# Shaping a nanobody against a RelE/StbE family toxin

The target, an addiction module toxin from Actinobaculum suis: MGWKIEYLPGALKDLKKLDKQVAREITAYLRDLASTGFPEKQGKPLSGKLAGLRRYRWRDWRVVTRLDHENFIILAVAVGHRSRIYE

The starting nanobody: QVQLQESGGGLVQAGGSLTLSCAVSGLTFSDYVMGWFRQAPGKEREFVAAISLLGLFTYYTDSVKGRFTISRDNAKNTVFLQMNSLKPEDTAVYYCAARAPRRGGYYDITTGYDYWGQGTQVTVSS

Modelled complex:
Amino acid sequence: MGWKIEYLPGALKDLKKLDKQVAREITAYLRDLASTGFPEKQGKPLSGKLAGLRRYRWRDWRVVTRLDHENFIILAVAVGHRSRIYE
Amino acid sequence: QVQLQESGGGLVQAGGSLTLSCAVSGLTFSDYVMGWFRQAPGKEREFVAAISLLGLFTYYTDSVKGRFTISRDNAKNTVFLQMNSLKPEDTAVYYCAARAPRRGGYYDITTGYDYWGQGTQVTVSS
Repeated sequence: MGWKIEYLPGALKDLKKLDKQVAREITAYLRDLASTGFPEKQGKPLSGKLAGLRRYRWRDWRVVTRLDHENFIILAVAVGHRSRIYE
Repeated sequence: QVQLQESGGGLVQAGGSLTLSCAVSGLTFSDYVMGWFRQAPGKEREFVAAISLLGLFTYYTDSVKGRFTISRDNAKNTVFLQMNSLKPEDTAVYYCAARAPRRGGYYDITTGYDYWGQGTQVTVSS
């Protein structure tokens, strides 16, 4: 199983707003990431107010996570389209 | 019963190309990380390449980066290793391996493989 994927309520709400196929692709991306055993080798660490979070990209979609290295959890915090992040 | 069967090995001249295949049965293939390993005579078996469940992430040992490409076809239960620009030092028995799902904890994608093929010989002549 490797790393476990968990979703905060906000991330679940974000996913529910998406087309079903897009939401499936994003959850599949996270599952594949977890299978690597090294999620910190992918994506980009965020800084400033968002320090401690890590952003992953799938096409035009962004997934903001927090990695729990003690419990091996990839915690999905938010999901959004790159254009809506700036609105 | 789990079986991993490699094919595609053979003799090839330096600079040549070869494609290895590994057919997998007896497990739910899309739930396994797949890897290729190799063992030259008198040496320890070494990691070559690995690929995540859906193939979105790949890993290579430094000596093969840019020359070898791992891929998988989950509909055919098969993992591949495309080997280009082959060198005599690539001569080895190549093994396909599968890593079973694991509960929690840290692990290295180069270790923890539970199922192994019988191997296929690759010989690169100068």

The site spans a target helix bearing Ala28, Tyr29, Asp32, Ser35 and Thr36, the adjoining loop at Gly37 and Phe38, and the N-terminus. The binder's CDR2 loop lies along the helix, while CDR3 reaches the other two parts. Residues are numbered sequentially along each chain, not by an antibody scheme. Every structure and binding outcome here is computed, not measured.

Each design is compared with the parent sequence, meaning the best one so far.

## The helix and its neighbouring loop

Q: What comes of aspartate in place of Leu54, leucine in place of Gly55 and histidine in place of Tyr107? Leu54 rests on target Ala28 and Asp32, Gly55 grazes Asp32, and Tyr107 meets target Gly2 and Ser35 through Gly37.

A: The combination is predicted to impair binding severely. No reliable pose emerges. Repulsion between the new aspartate and target Asp32 is plausible, but any of the three mutations could contribute.

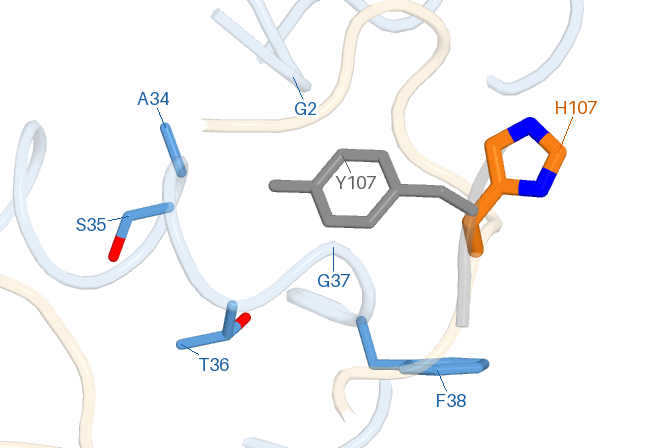
Histidine (orange) in place of Tyr107 (gray), laid onto the parent's pose, with target residues including Gly2, Ser35 and Thr36 in blue. Dashes in these pictures mark polar contacts in a single prediction; a bond that most other predictions lack is treated as absent in the text.

Q: What about arginine in place of Ser52, which hydrogen-bonds to target Asp32?

A: Predicted binding is greatly impaired, and the binder has no convincing placement. Although arginine complements aspartate in charge, it is probably too long for a space that suits serine's small hydroxyl.

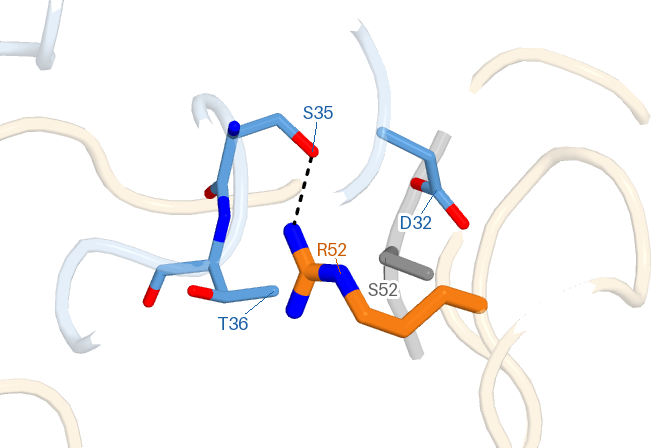
Arginine in place of Ser52, with target Asp32, Ser35 and Thr36.

Q: How does the binder fare with glycine in place of Arg103 and phenylalanine in place of Tyr106? Arg103 brushes target Met1, and Tyr106 lies against target Phe38 and Phe72.

A: This pair is predicted to improve binding, and the design becomes the parent sequence. Gly103 forms a backbone-to-backbone hydrogen bond with target Met1, while Phe106 only skims Phe38. Binder Arg102 loses its bond to target Gly2, and Tyr107 leaves target Gly2 and Gly37, now resting on Phe38. Glycine's flexibility may let the loop settle differently, though neither mutation is tested alone.

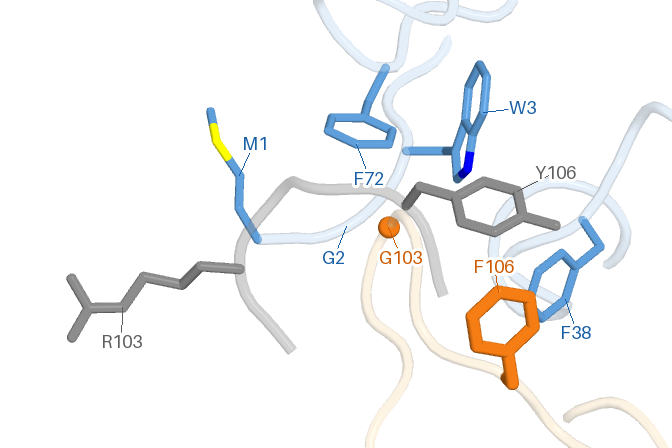
Glycine in place of Arg103 and phenylalanine in place of Tyr106, with the old binder laid onto the new pose near target Met1, Phe38 and Phe72.

Q: What follows from glycine in place of Leu56, arginine in place of Phe106 and valine in place of Tyr107? Leu56 contacts target Tyr29, Asp32 and Trp58, and both aromatic residues reach target Phe38, Phe106 only lightly.

A: These mutations are predicted to impair binding. Gly56 keeps just a backbone hydrogen bond to target Asp32, Arg106 finds no stable partner, and Val107 hardly reaches Phe38. Lost nonpolar contact is a possible cause.

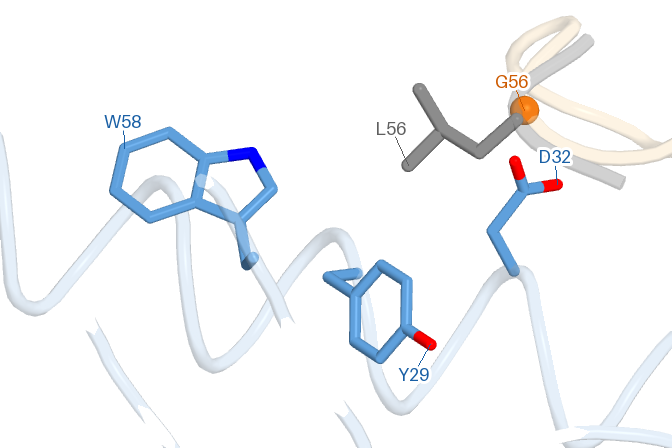
Glycine in place of Leu56, with target Tyr29, Asp32 and Trp58.

Q: What happens with tyrosine in place of Ser52, valine in place of Thr58 and tyrosine in place of Gly104? Ser52 bonds to target Asp32, Thr58 grazes target Gln42, and Gly104 brushes target Trp3, Gly37, Phe38 and Phe72.

A: Binding is predicted to be sharply impaired, with no dependable pose. As with arginine, a bulky residue at position 52 may crowd the helix, although the other mutations could also matter.

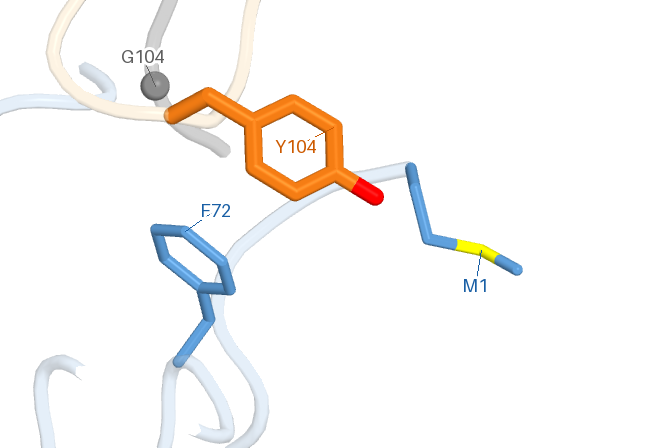
Tyrosine in place of Gly104, with target Met1 and Phe72.

## CDR2 side chains along the helix

Q: What is the effect of valine in place of Leu53, tryptophan in place of Leu54 and tyrosine in place of Arg99? The leucines cover target Ala28, Asp32 and Ser35, and both offer backbone hydrogen bonds to Asp32. Arg99 bonds to the backbone of target Thr36.

A: The prediction is heavily impaired binding. The complex is too uncertain for contacts to be read. Tryptophan may be too large here, and tyrosine may be unable to replace arginine's bond.

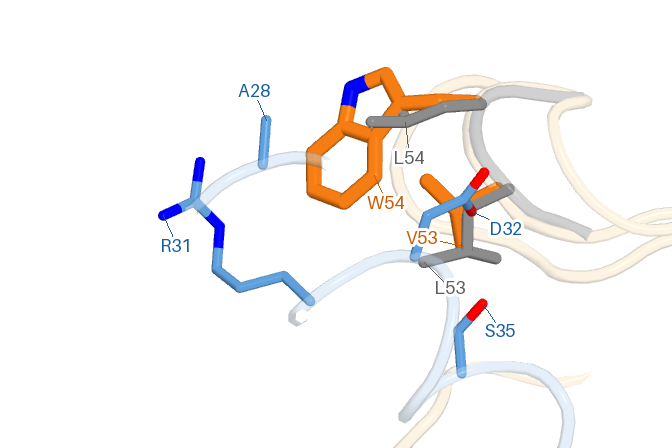
Valine in place of Leu53 and tryptophan in place of Leu54, with target Ala28, Arg31, Asp32 and Ser35.

Q: And lysine in place of Leu53, methionine in place of Arg99 and valine in place of Arg102? Leu53 sits on target Ser35, Arg99 bonds to target Thr36, and Arg102 skims target Met1, Gly2 and Gly37.

A: This design is predicted to impair binding greatly, and it yields no trustworthy pose. Methionine cannot donate arginine's side-chain hydrogen bond, and lysine may bring unwelcome positive charge near target Arg31.

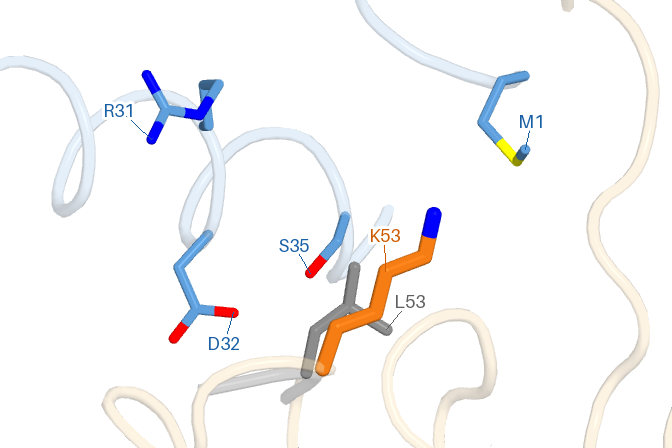
Lysine in place of Leu53, with target Met1, Arg31, Asp32 and Ser35.

Q: What does tryptophan do in place of Phe57, whose ring nestles among target Tyr29, Asp32, Leu33, Thr36 and Gln42?

A: It is predicted to impair binding. No clear pose shows the new contacts, but the larger double ring probably fits this patch less well.

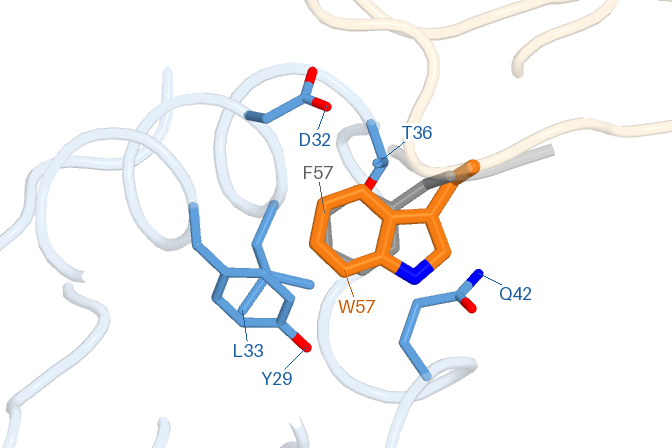
Tryptophan in place of Phe57, with target Tyr29, Asp32, Leu33, Thr36 and Gln42.

Q: How about phenylalanine in place of Leu54, tyrosine in place of Phe57 and proline in place of Gly105? Leu54 and Phe57 flank target Asp32, and Gly105 lightly touches target Phe38.

A: Modelled binding is severely impaired, and the binder's placement is uncertain. Extra bulk at 54, a buried hydroxyl at 57 and a stiffened CDR3 are all possible causes.

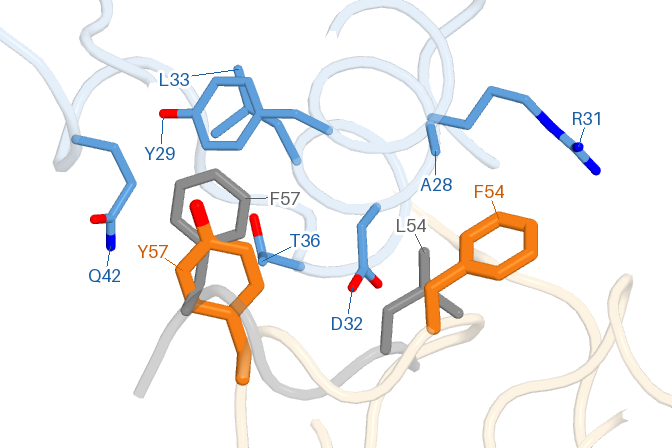
Phenylalanine in place of Leu54 and tyrosine in place of Phe57, with target Ala28, Tyr29, Asp32 and Leu33.

Q: What comes of isoleucine in place of Leu53, which rests on target Ser35 and bonds through its backbone to Asp32?

A: This single mutation is predicted to improve binding and joins the parent sequence. Ile53 lies against both target Asp32 and Ser35, with a backbone hydrogen bond to each. Branching closer to the backbone may seat the loop more snugly. Valine branches there too, but its earlier companions could have masked any benefit.

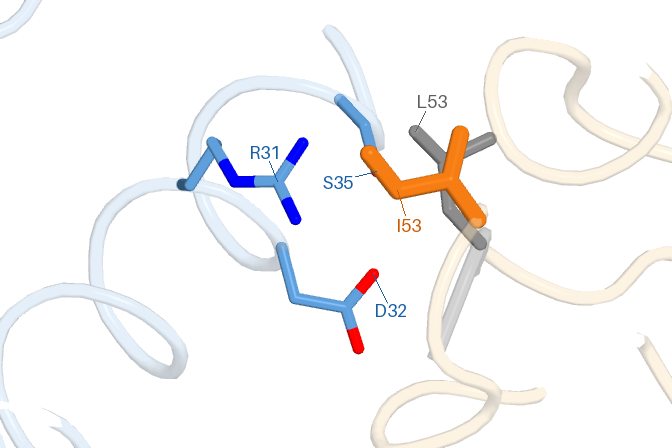
Isoleucine in place of Leu53, with target Arg31, Asp32 and Ser35.

## Around target Tyr29 and Phe38

Q: What happens with glycine in place of Leu56 and valine in place of Tyr107? Leu56 covers target Tyr29, Asp32 and Trp58, while Tyr107 leans on target Phe38.

A: Together they are predicted to impair binding. Gly56 retains only its backbone bond to target Asp32, and Val107 just grazes Phe38. Asp32 also loses its packing with binder Ile53 and its bond to Gly55. This design alone cannot say which mutation is responsible.

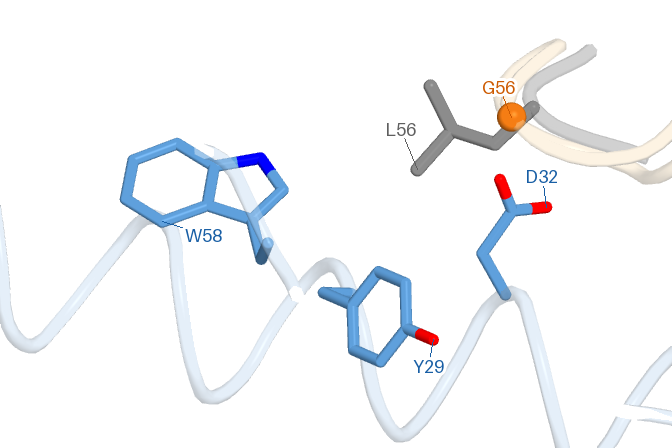
Glycine in place of Leu56, beside target Tyr29, Asp32 and Trp58.

Q: What does valine in place of Tyr107 do alone, replacing the ring that lies on target Phe38?

A: Predicted binding is impaired. Val107 makes only glancing contact with target Phe38, and although binder Ile109 now packs there, it apparently does not compensate. Valine probably lacks the reach this position needs.

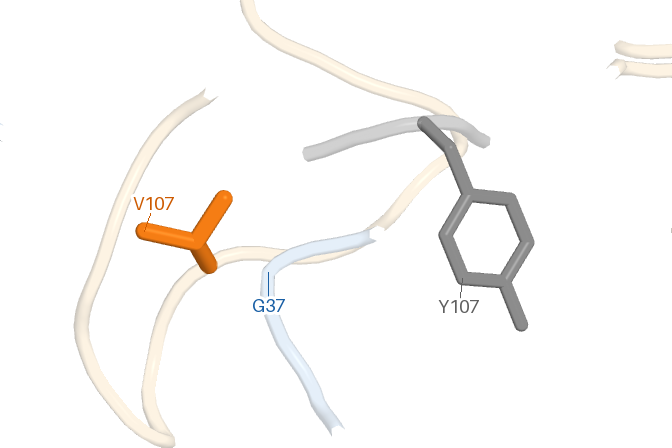
Valine in place of Tyr107, with the old binder laid onto the new pose near target Gly37.

Q: What about serine in place of Gly55, leucine in place of Phe57 and phenylalanine in place of Tyr107? Gly55 bonds through its backbone to target Asp32, Phe57 bridges target Tyr29, Leu33, Thr36 and Gln42, and Tyr107 contacts target Phe38.

A: The trio is predicted to impair binding strongly. Ser55 loses the bond, Leu57 no longer reaches target Thr36 or Gln42, and Phe107 merely brushes target Phe38 and Lys41. Binder Ile53 loses its bond to target Ser35, and Tyr59 shifts from target Thr36 to Phe38. Despite some new packing, CDR2 seems less well seated.

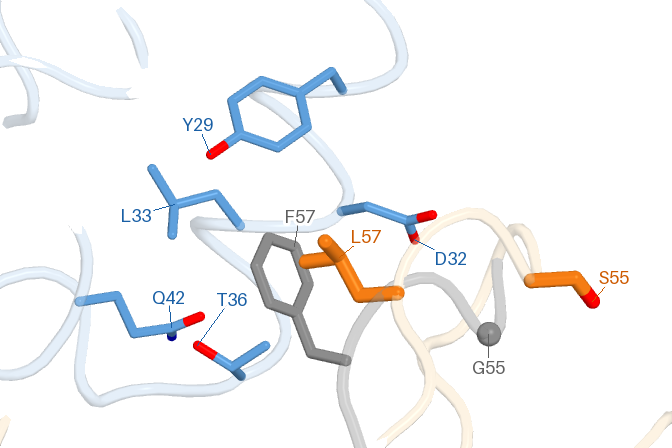
Serine in place of Gly55 and leucine in place of Phe57, with target Tyr29, Asp32, Thr36 and Gln42.

Q: What results from glycine in place of Leu56, leucine in place of Gly105 and valine in place of Tyr107? Leu56 meets target Tyr29, Asp32 and Trp58, while Gly105 skims target Phe38 and Tyr107 presses against it.

A: Binding is predicted to be greatly impaired. Leu105 has no lasting target contact, Val107 does pack against Phe38, and CDR2 sheds the same contacts as in the previous Gly56 design. Leu105 appears to add a cost in this combination, but the contacts do not explain why.

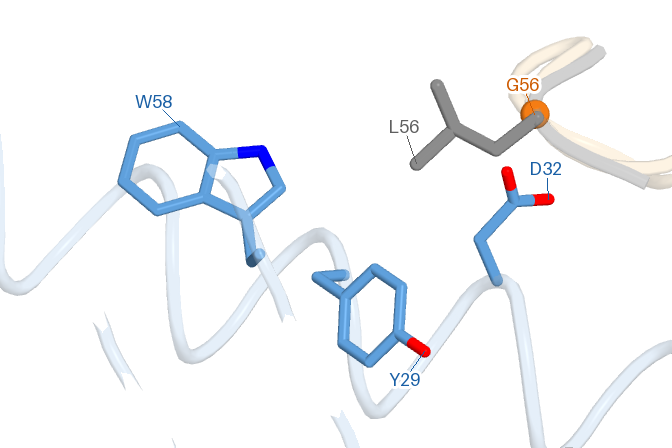
Glycine in place of Leu56, near target Tyr29, Asp32 and Trp58.

Q: How does the binder fare with glycine in place of Leu56, valine in place of Tyr107 and serine in place of Thr111? Leu56 and Tyr107 touch the target's Tyr29 and Phe38 patches respectively, and Thr111 has no consistent target contact.

A: This set is predicted to impair binding. Gly56 keeps only its backbone bond, Val107 grazes target Phe38, and Ser111 finds no partner. The outcome resembles that of Gly56 and Val107 alone, suggesting serine matters little.

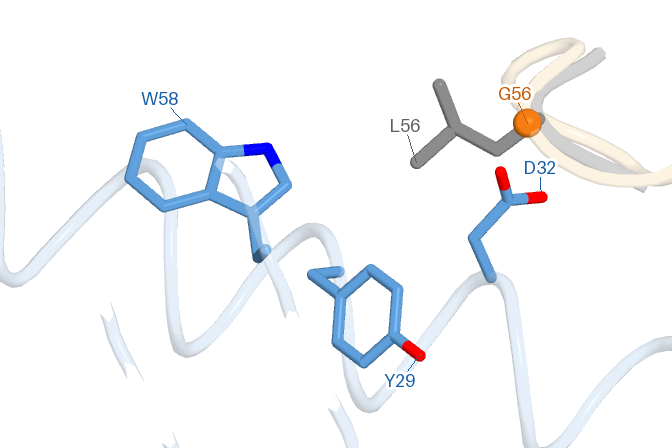
Glycine in place of Leu56, shown with target Tyr29, Asp32 and Trp58.

Q: What follows from glycine in place of Leu56, leucine in place of Gly105 and alanine in place of Gly112? Leu56 contacts target Tyr29, Asp32 and Trp58, Gly105 brushes target Phe38, and Gly112 has no regular target partner.

A: The combination is predicted to improve binding, and all three mutations are kept. Gly56 holds its backbone bond to target Asp32, which again loses packing with binder Ile53 and the bond to Gly55. Leu105 only skims target Phe38 and Ala112 makes no stable contact, but binder Phe106 now settles against Phe38.

Replacing two glycines may steady CDR3, though no mutation is isolated. Every earlier Gly56 design also carries Val107, which is unfavorable alone, so those setbacks need not come from losing Leu56.

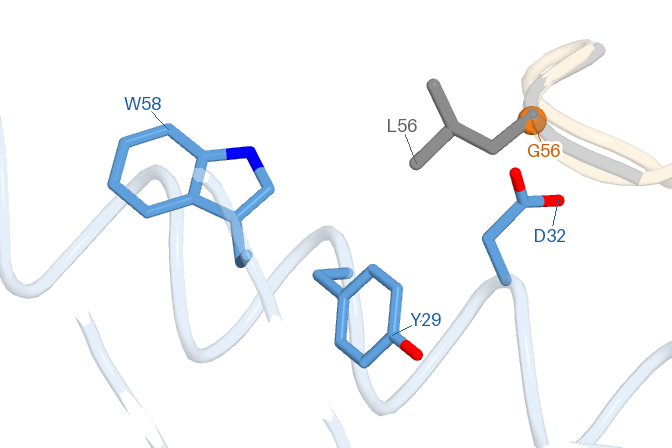
Glycine in place of Leu56, alongside target Tyr29, Asp32 and Trp58.

## The whole interface

That last design is the best overall: QVQLQESGGGLVQAGGSLTLSCAVSGLTFSDYVMGWFRQAPGKEREFVAAISILGGFTYYTDSVKGRFTISRDNAKNTVFLQMNSLKPEDTAVYYCAARAPRGGLFYDITTAYDYWGQGTQVTVSS

It carries Ile53, Gly56, Gly103, Leu105, Phe106 and Ala112. Together these are predicted to improve binding greatly over the start, with moderate confidence in the modelled interface.

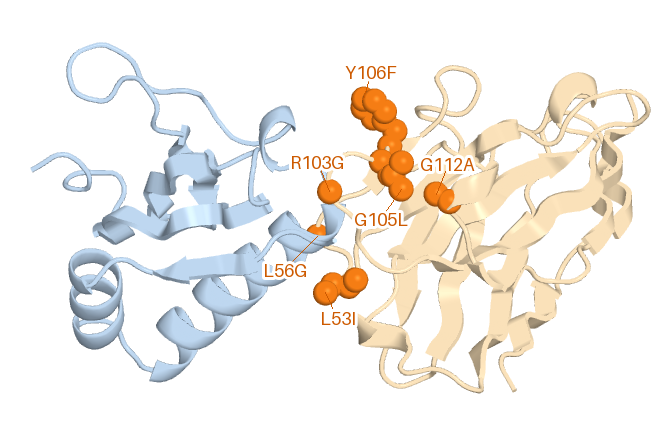
The final complex, with the target pale blue, the binder pale orange and side chains that differ from the start as orange spheres.

The predictions favor a CDR2 that cradles target Asp32 with the small hydroxyl of Ser52 and the backbone of residues 53, 54 and 56. Isoleucine is preferred at 53, against target Arg31 and Ser35, and leucine serves at 54. Phe57 suits the patch between target Tyr29 and Gln42, with Tyr59 nearby on target Thr36. Position 56 can do without a side chain, at least with the final CDR3.

In CDR3, the favored design bonds the backbones of Gly103 and Gly104 to target Met1 and Gly37, and lays Phe106 against target Phe38 and Lys41. Tyrosine is favored over valine at 107, even though it is not among the final model's main contacts.

The predictions argue against bulk at 52, tryptophan at 57 and valine at 107. Charged or aromatic residues at 54, other replacements for Phe57, and changes to Gly55 or Arg99 also look risky, though that evidence comes only from combined mutations.